# Designing a nanobody against enoyl-CoA hydratase/methylglutaconyl-CoA hydratase

The target is enoyl-CoA hydratase/methylglutaconyl-CoA hydratase.

Target sequence: MTSSLVHSSIAGGVVTVTLDSPHNRNALSRQLMAEFSSRLAAAEQDPDVRVVLVRSSGRVFCAGADLAEARQGLSSDGPREIVRLQRQIATLPKPVVVELAGPVRAGGLGLVGAADIVIAADSVTFALTEVRLGLAPSAISLSLLPRLAPRAAADIFLSGRTFDAAEAAAIGLVTRCVPDDELAAAVAEALTELVKGSPQGLAETKRLLTSDLVSRIDRDGEQAAQRSAALFASPEAQRAMQAFLERR

Starting nanobody, numbered sequentially rather than by an antibody scheme: EVQLQASGGGFVQPGGSLRLSCAASGATSSIYEMGWFRQAPGKEREFVSAITATRRPKHYYADSVKGRFTISRDNSKNTVYLQMNSLRAEDTATYYCAWSPDVTVEGEGPYWGQGTQVTVSS

Co-folded model of the target and the binder:
Amino acid sequence: MTSSLVHSSIAGGVVTVTLDSPHNRNALSRQLMAEFSSRLAAAEQDPDVRVVLVRSSGRVFCAGADLAEARQGLSSDGPREIVRLQRQIATLPKPVVVELAGPVRAGGLGLVGAADIVIAADSVTFALTEVRLGLAPSAISLSLLPRLAPRAAADIFLSGRTFDAAEAAAIGLVTRCVPDDELAAAVAEALTELVKGSPQGLAETKRLLTSDLVSRIDRDGEQAAQRSAALFASPEAQRAMQAFLERR
Amino acid sequence: EVQLQASGGGFVQPGGSLRLSCAASGATSSIYEMGWFRQAPGKEREFVSAITATRRPKHYYADSVKGRFTISRDNSKNTVYLQMNSLRAEDTATYYCAWSPDVTVEGEGPYWGQGTQVTVSS
């Protein structure tokens, strides 16, 4: 690939990391995940960065796993990479804020679950569609289950149904939702408050907030990745993914 | 399965207007997108416009049609409209209605209506 899928810029103590993979609607391809991880690592090391903002270009925040790569076997380690990304976000000693201006699907919700603060536009929709493809959201359950009310989690995990930003806020998936035309201002206000924190204060406070999540990832992460990979390789999931791709 | 009934194509002079409509039936999802694509002979199909079926709908337009085309939706009838004003020769194409239960009409193979011809010529 000669062009980058993840971009960054720094201003006012904030690095803005932008997902920009239009050909697959910001799906978690191997390239996108590697570039995202690299941008997070750079943010960790940069003393001018106090806060990380993650956003997207285009109409979709993240469509989930790259199904074309999964069908071709090109991402047999994809679930491990998703687990590693969730851990990287959770252990970054700086706040990670996600701005949701567009839909989030399946594996993309792992980025939402791992983030510290998530602000969504009211128009944003979510779905955990794995169950409809013969899959289970094993890898992303690590960051999602601790955020979600248990009855709500069962409903959205097992049904695969689409739900809106107001419901996402009510069940604990996002911090809050705001009108679409107020999203940029709401995010800017949150970032302004966060940059007031000392680097040590932010790092130590985040460690308190994420200690149980990190322990869950370290304990269960490899098994979750193996279960997810096995389901991607299964005949049922392969048939379902093929049928989904052929609807185009 | 979702069925799409499109109408409103035709012949118009440059600068004129047309209104396309598309009604969806058989949908079981309460959250979806509907929109329009177009294809001129010898060219690839291109995105024109889309609207979400949510409480606070979001409207999308290709750069080539912004300010000239307006998409709208009648929630009670599961019908979308494309008002096409200030039509130009380059708008000549077969226009396809699309319905998607997914995040975006332009992203994956949605359900397609039959095309309707729009011809802009003097």

All structures and binding outcomes here are computed rather than measured, so they may not hold in an experiment.

## Design 1: R55Y/T104Y

Is the interaction with the target likely to be reinforced by R55Y/T104Y, which puts tyrosines in the binder's CDR2 and CDR3?

Prediction: No, it is likely undermined. Neither the starting nanobody nor this variant can be placed reliably on the target, so contacts cannot explain the decline, and neither mutation can be blamed alone. The starting sequence remains the baseline.

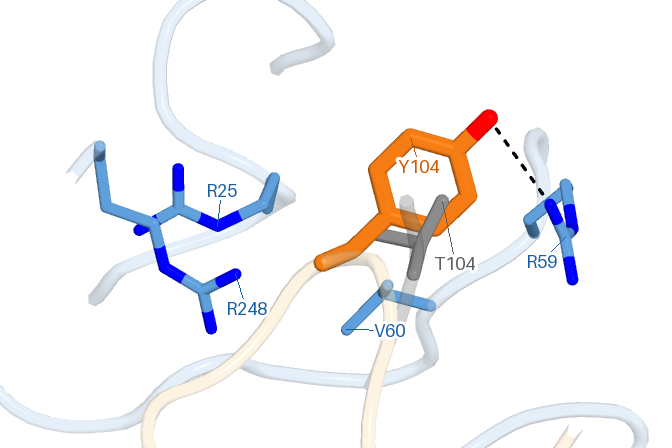
T104Y is shown with target Arg25, Arg59, Val60 and Arg248, with the old side chain in gray, the new one in orange and target residues in blue. Only one of the repeated predictions is pictured each time, with dashes for its possible hydrogen bonds; the text follows the consensus of the predictions, so the two can differ.

## Design 2: E108P/P110V

Is E108P/P110V, in CDR3, an upgrade over the baseline for predicted binding?

Prediction: Yes, it's an upgrade. The nanobody now takes up a credible position. Its Pro108 rests against target Arg25, Phe244 and Leu245, while its Val110 forms a backbone-to-backbone hydrogen bond with target Arg247. Moving the proline may reshape the loop to suit this partly hydrophobic surface, but the two mutations' effects cannot be separated. Both enter the baseline.

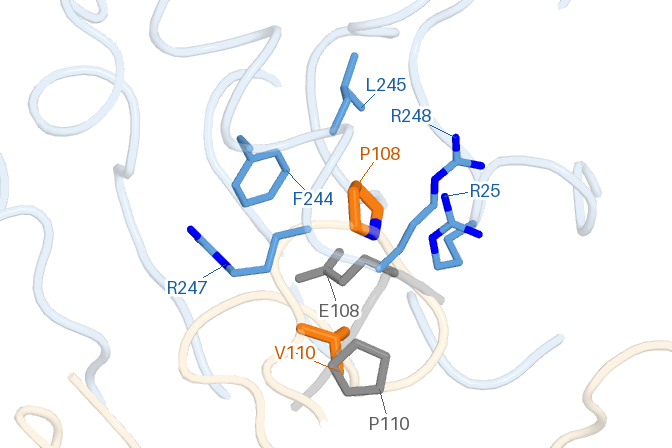
E108P/P110V is shown with target Arg25, Phe244, Leu245, Arg247 and Arg248.

## Design 3: K58T

Quick sanity check on K58T, in CDR2: gain, loss, or wash?

Prediction: A large loss. Binder Lys58 forms a salt bridge with target Asp180, hydrogen-bonds to the backbone of target Ala101 and lies against target Ser123. With threonine, no reliable binding arrangement emerges. A short, neutral side chain probably cannot replace lysine's reach and charge. Lys58 stays.

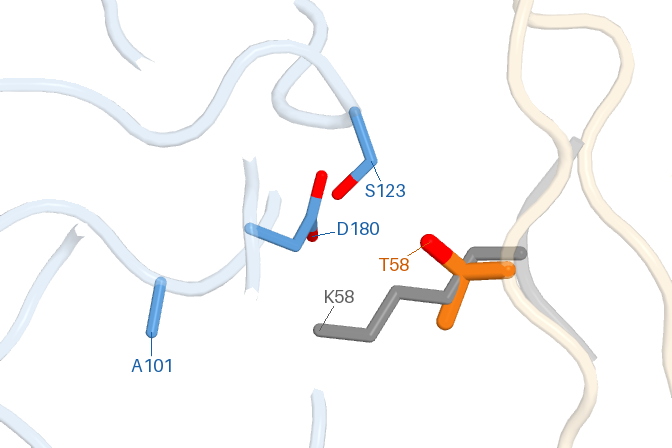
K58T is overlaid on the baseline's pose beside target Ala101, Ser123 and Asp180.

## Design 4: R56F

Is R56F, also in CDR2, likely to reinforce the interaction?

Prediction: Yes, it is likely reinforced. Binder Arg56 only grazes target Ser123, whereas Phe56 settles against both Asp122 and Ser123 of the target. The flat ring seems to offer a better packing surface than flexible arginine, even though binder Lys58 loses its hydrogen bond to target Ala101. R56F joins the baseline.

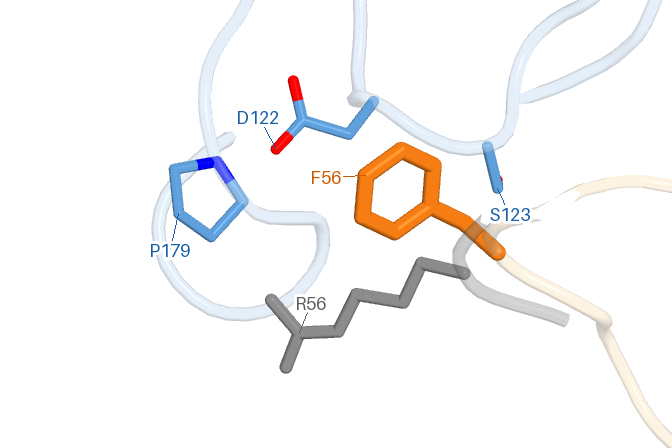
R56F is shown with target Asp122, Ser123 and Pro179.

## Design 5: E33Q

Is E33Q, in CDR1, an upgrade over the baseline?

Prediction: No, it's a steep downgrade. Binder Glu33 forms a salt bridge with target Arg59, while Gln33 finds no lasting partner. Binder Phe47 now touches that arginine, but binder Thr104 loses its hydrogen bond to it. The binder also loses Phe56's packing against target Ser123 and Gly109's backbone bond to target Phe244. Since glutamine is close to glutamate in size, the missing charge is the likely cause. Glu33 stays.

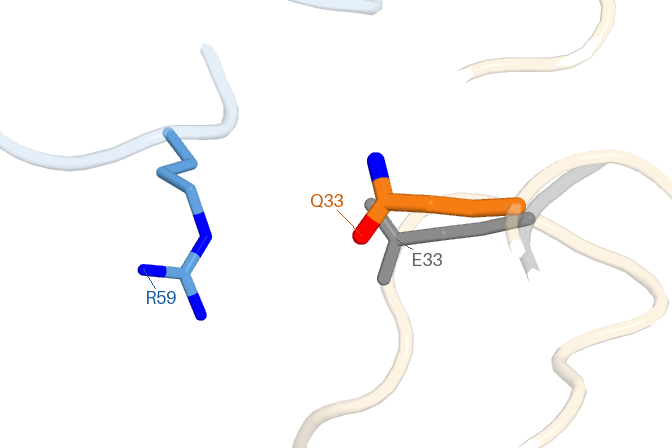
E33Q is shown with target Arg59.

## Design 6: G109Q

Quick check on G109Q, in CDR3: gain, loss, or wash?

Prediction: A loss. The backbone of binder Gly109 hydrogen-bonds to the backbones of target Phe244 and Arg247, whereas Gln109 merely leans on Phe244. Binder Pro108 also parts from target Leu245, although binder Lys58 regains its bond to target Ala101. Glycine's conformational freedom probably lets the two backbones align. The baseline is unchanged.

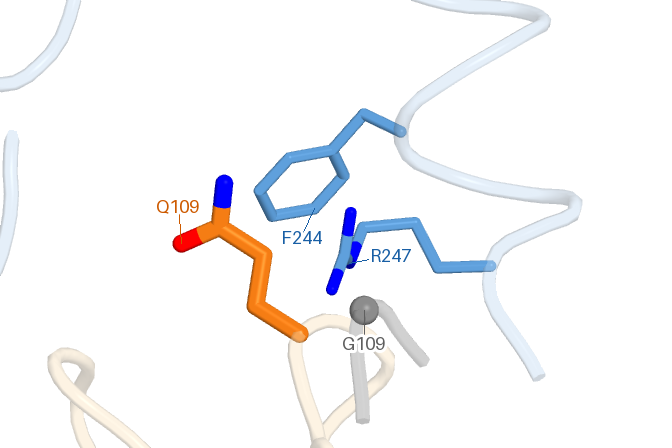
G109Q is shown with target Phe244 and Arg247.

## Design 7: T54M

Is the interaction likely to be reinforced by T54M, in CDR2?

Prediction: No, it is likely undermined severely. Binder Thr54 sits against target Thr125, and the methionine variant has no dependable placement. The longer side chain may crowd a site suited to compact threonine, though there are no new contacts to check that against. Thr54 stays.

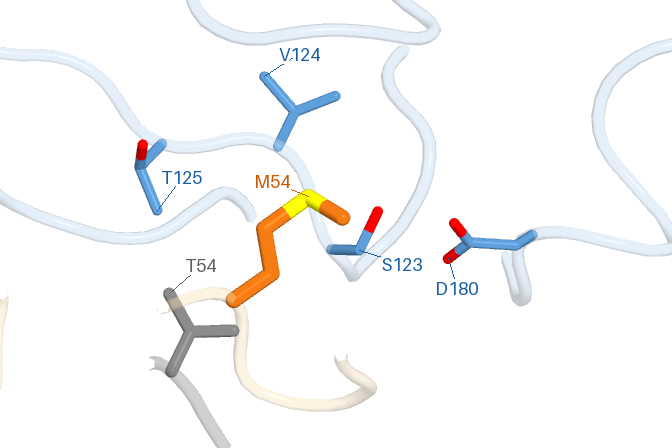
T54M is overlaid on the baseline's pose beside target Ser123, Val124, Thr125 and Asp180.

## Design 8: F56G

Is F56G, in CDR2, an upgrade for predicted binding?

Prediction: No, it's a major downgrade. Glycine keeps none of the ring's contact with target Asp122 and Ser123, and neighbouring binder Arg55 loses its salt bridge with target Asp164. Phenylalanine outperforms both arginine and glycine here, suggesting that it supplies useful packing and may help position the loop. Phe56 stays.

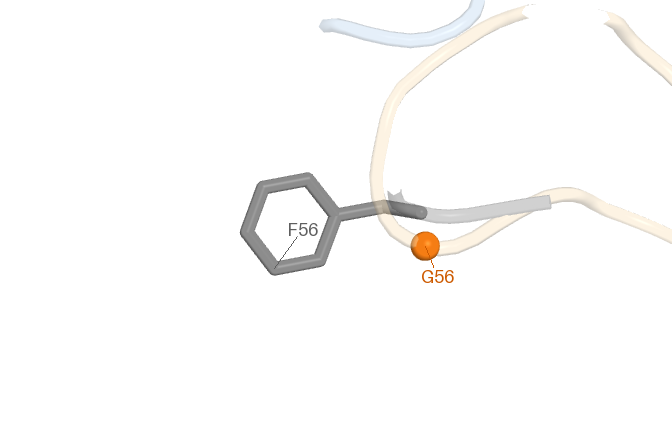
F56G is shown with the baseline binder overlaid on the new pose and no target residue near enough to draw.

## Design 9: Y111I

Is Y111I, in CDR3, a gain, a loss, or a wash?

Prediction: A loss. Binder Tyr111 lies against target Arg247, which isoleucine hardly reaches. Elsewhere, binder Asp102 gains a salt bridge with target Arg25, and binder Thr104 trades its hydrogen bond to target Arg59 for packing. A broad aromatic ring probably suits target Arg247 better than a shorter, branched side chain does. Tyr111 stays.

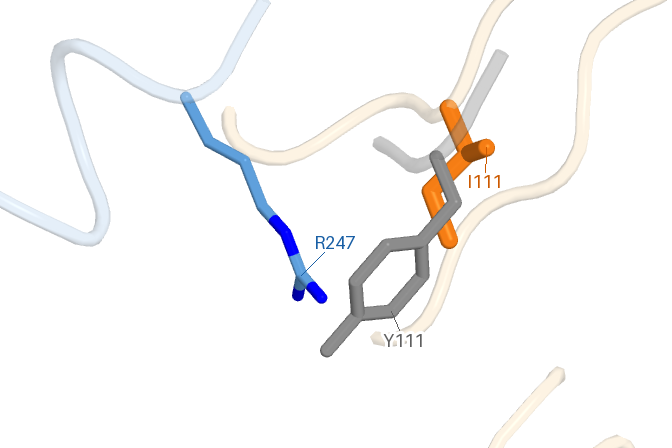
Y111I is shown with target Arg247.

## Design 10: V103Y

Is V103Y, in CDR3, likely to reinforce the interaction?

Prediction: No, it is likely left about as it is. Like valine, binder Tyr103 nestles against target Val60, Pro103 and Arg105. It adds packing and a hydrogen bond with target Arg25, plus a backbone hydrogen bond to target Arg59, while binder Asp102 comes to touch target Arg105. The contacts do not explain why these additions bring no benefit. The baseline keeps Val103.

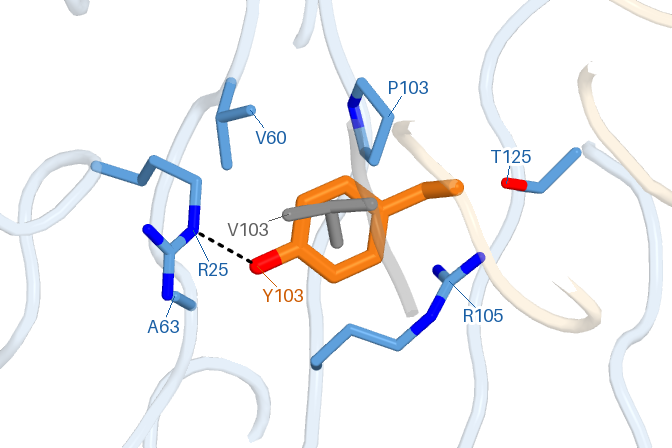
V103Y is shown with target residues including Arg25, Val60, Pro103 and Arg105.

## Design 11: V110F

Is V110F, in CDR3, an upgrade over the baseline?

Prediction: No, it's a sideways move. In the current baseline, binder Val110 only brushes target Arg247, and Phe110 makes no consistent contact. Binder Tyr32 gains a hydrogen bond to target Thr125, while target Phe244 loses its packing with binder Pro108 and its backbone bond with binder Gly109. These shifts may cancel out, with the side chain itself contributing little. Val110 stays.

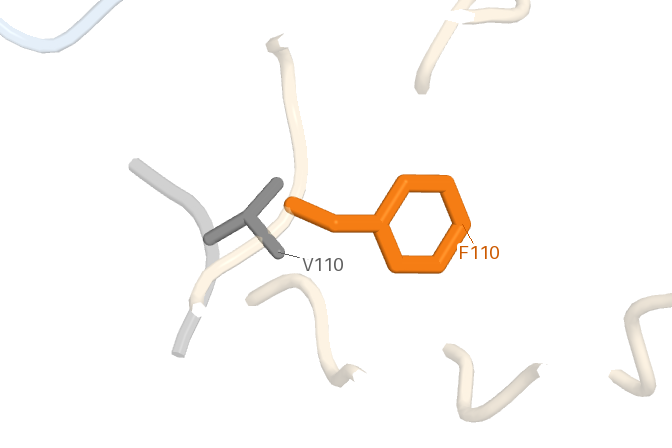
V110F is shown with the baseline binder overlaid on the new pose and no target residue within drawing range.

## Design 12: R55L

Quick sanity check on R55L, in CDR2: gain, loss, or wash?

Prediction: A heavy loss. Binder Arg55 forms a salt bridge with target Asp164. Leucine cannot make that pairing, and the variant's position on the target becomes uncertain. Positive charge probably matters here, which is compatible with the decline for R55Y/T104Y, although that pair does not isolate it. Arg55 stays.

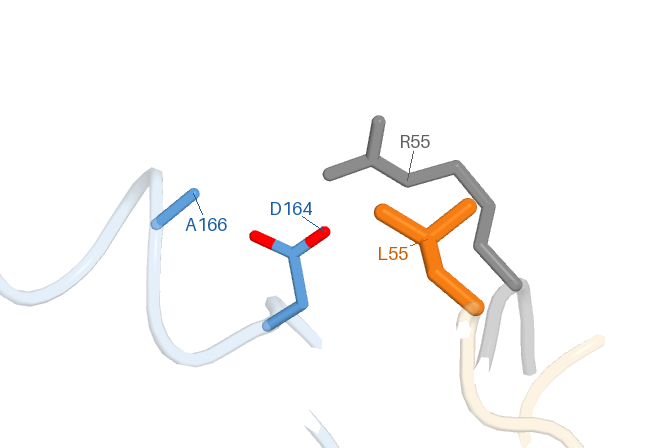
R55L is overlaid on the baseline's pose beside target Asp164 and Ala166.

## Design 13: P108T/Y111R

Is the interaction likely to be reinforced by P108T/Y111R, in CDR3?

Prediction: No, it is likely undermined. Binder Thr108 keeps proline's contacts with target Phe244 and Leu245, but binder Arg111 replaces aromatic packing with a positive charge close to target Arg247. Binder Gly109 loses its backbone bonds to target Phe244 and Arg247, while binder Lys58 recovers its bond to target Ala101. Charge repulsion, a looser loop or both could be responsible. Neither mutation is kept.

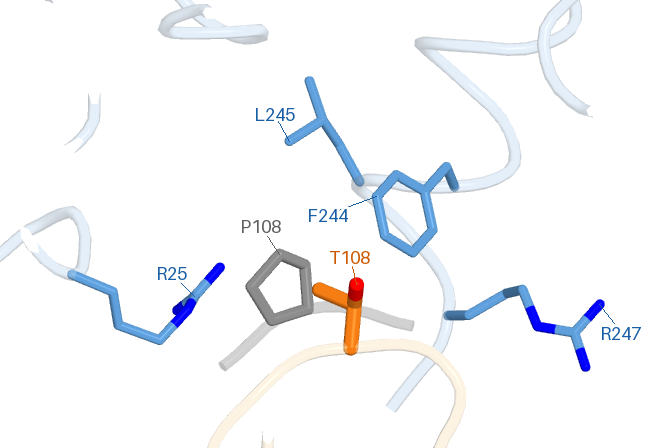
P108T is shown with target Arg25, Phe244, Leu245 and Arg247.

## Design 14: P101E

Is P101E, in CDR3, an upgrade over the baseline for predicted binding?

Prediction: Yes, it's an upgrade. Binder Pro101 has no stable partner, whereas Glu101 forms a salt bridge with target Arg132. Binder Ile31 also gains contact with target Thr125, and binder Thr104 switches from hydrogen bonding to packing with target Arg59. The new charge pair is the likeliest explanation, though removing proline may also let the loop adjust. P101E is carried forward.

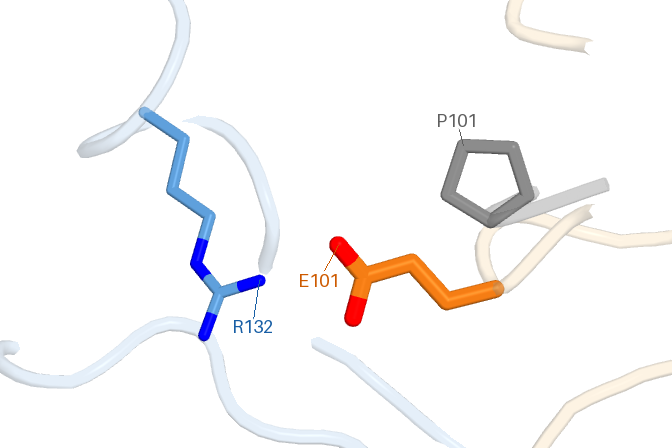
P101E is shown with target Arg132.

## What this target wants from a binder

The best design overall carries R56F/P101E/E108P/P110V. It is predicted to bind far better than the starting nanobody, with moderate confidence in the modelled interface.

Final sequence: EVQLQASGGGFVQPGGSLRLSCAASGATSSIYEMGWFRQAPGKEREFVSAITATRFPKHYYADSVKGRFTISRDNSKNTVYLQMNSLRAEDTATYYCAWSEDVTVEGPGVYWGQGTQVTVSS

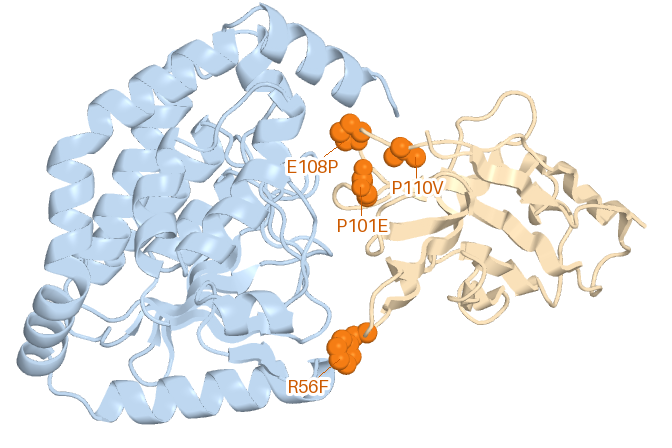
The final complex is shown with the target in pale blue, the binder in pale orange and the side chains that differ from the start as orange spheres.

The predictions favor complementary charges. Binder Arg55 and Lys58 meet target Asp164 and Asp180, respectively, while binder Glu33 and Glu101 meet target Arg59 and Arg132. Uncharged alternatives fare worse at each of these binder positions. In the final model, binder Asp102 and Glu106 also pair with target Arg25 and Arg59, although no mutation tests them.

Around these charges, the predictions favor aromatic rings at binder positions 56 and 111, facing target Asp122 and Ser123 at one site and Arg247 at the other. They also favor compact Thr54 and flexible Gly109 in the binder, the latter bonding to the target's backbone. Binder Pro108, which covers target Phe244 and Leu245, is supported only by paired mutations.

The changes to avoid, on these predictions, are neutralizing the binder's paired charges, lengthening position 54, giving position 109 a side chain, removing the rings at 56 or 111 and, probably, placing positive charge beside target Arg247. Larger aromatic residues at binder positions 103 and 110 are tolerated but bring no predicted gain in binding.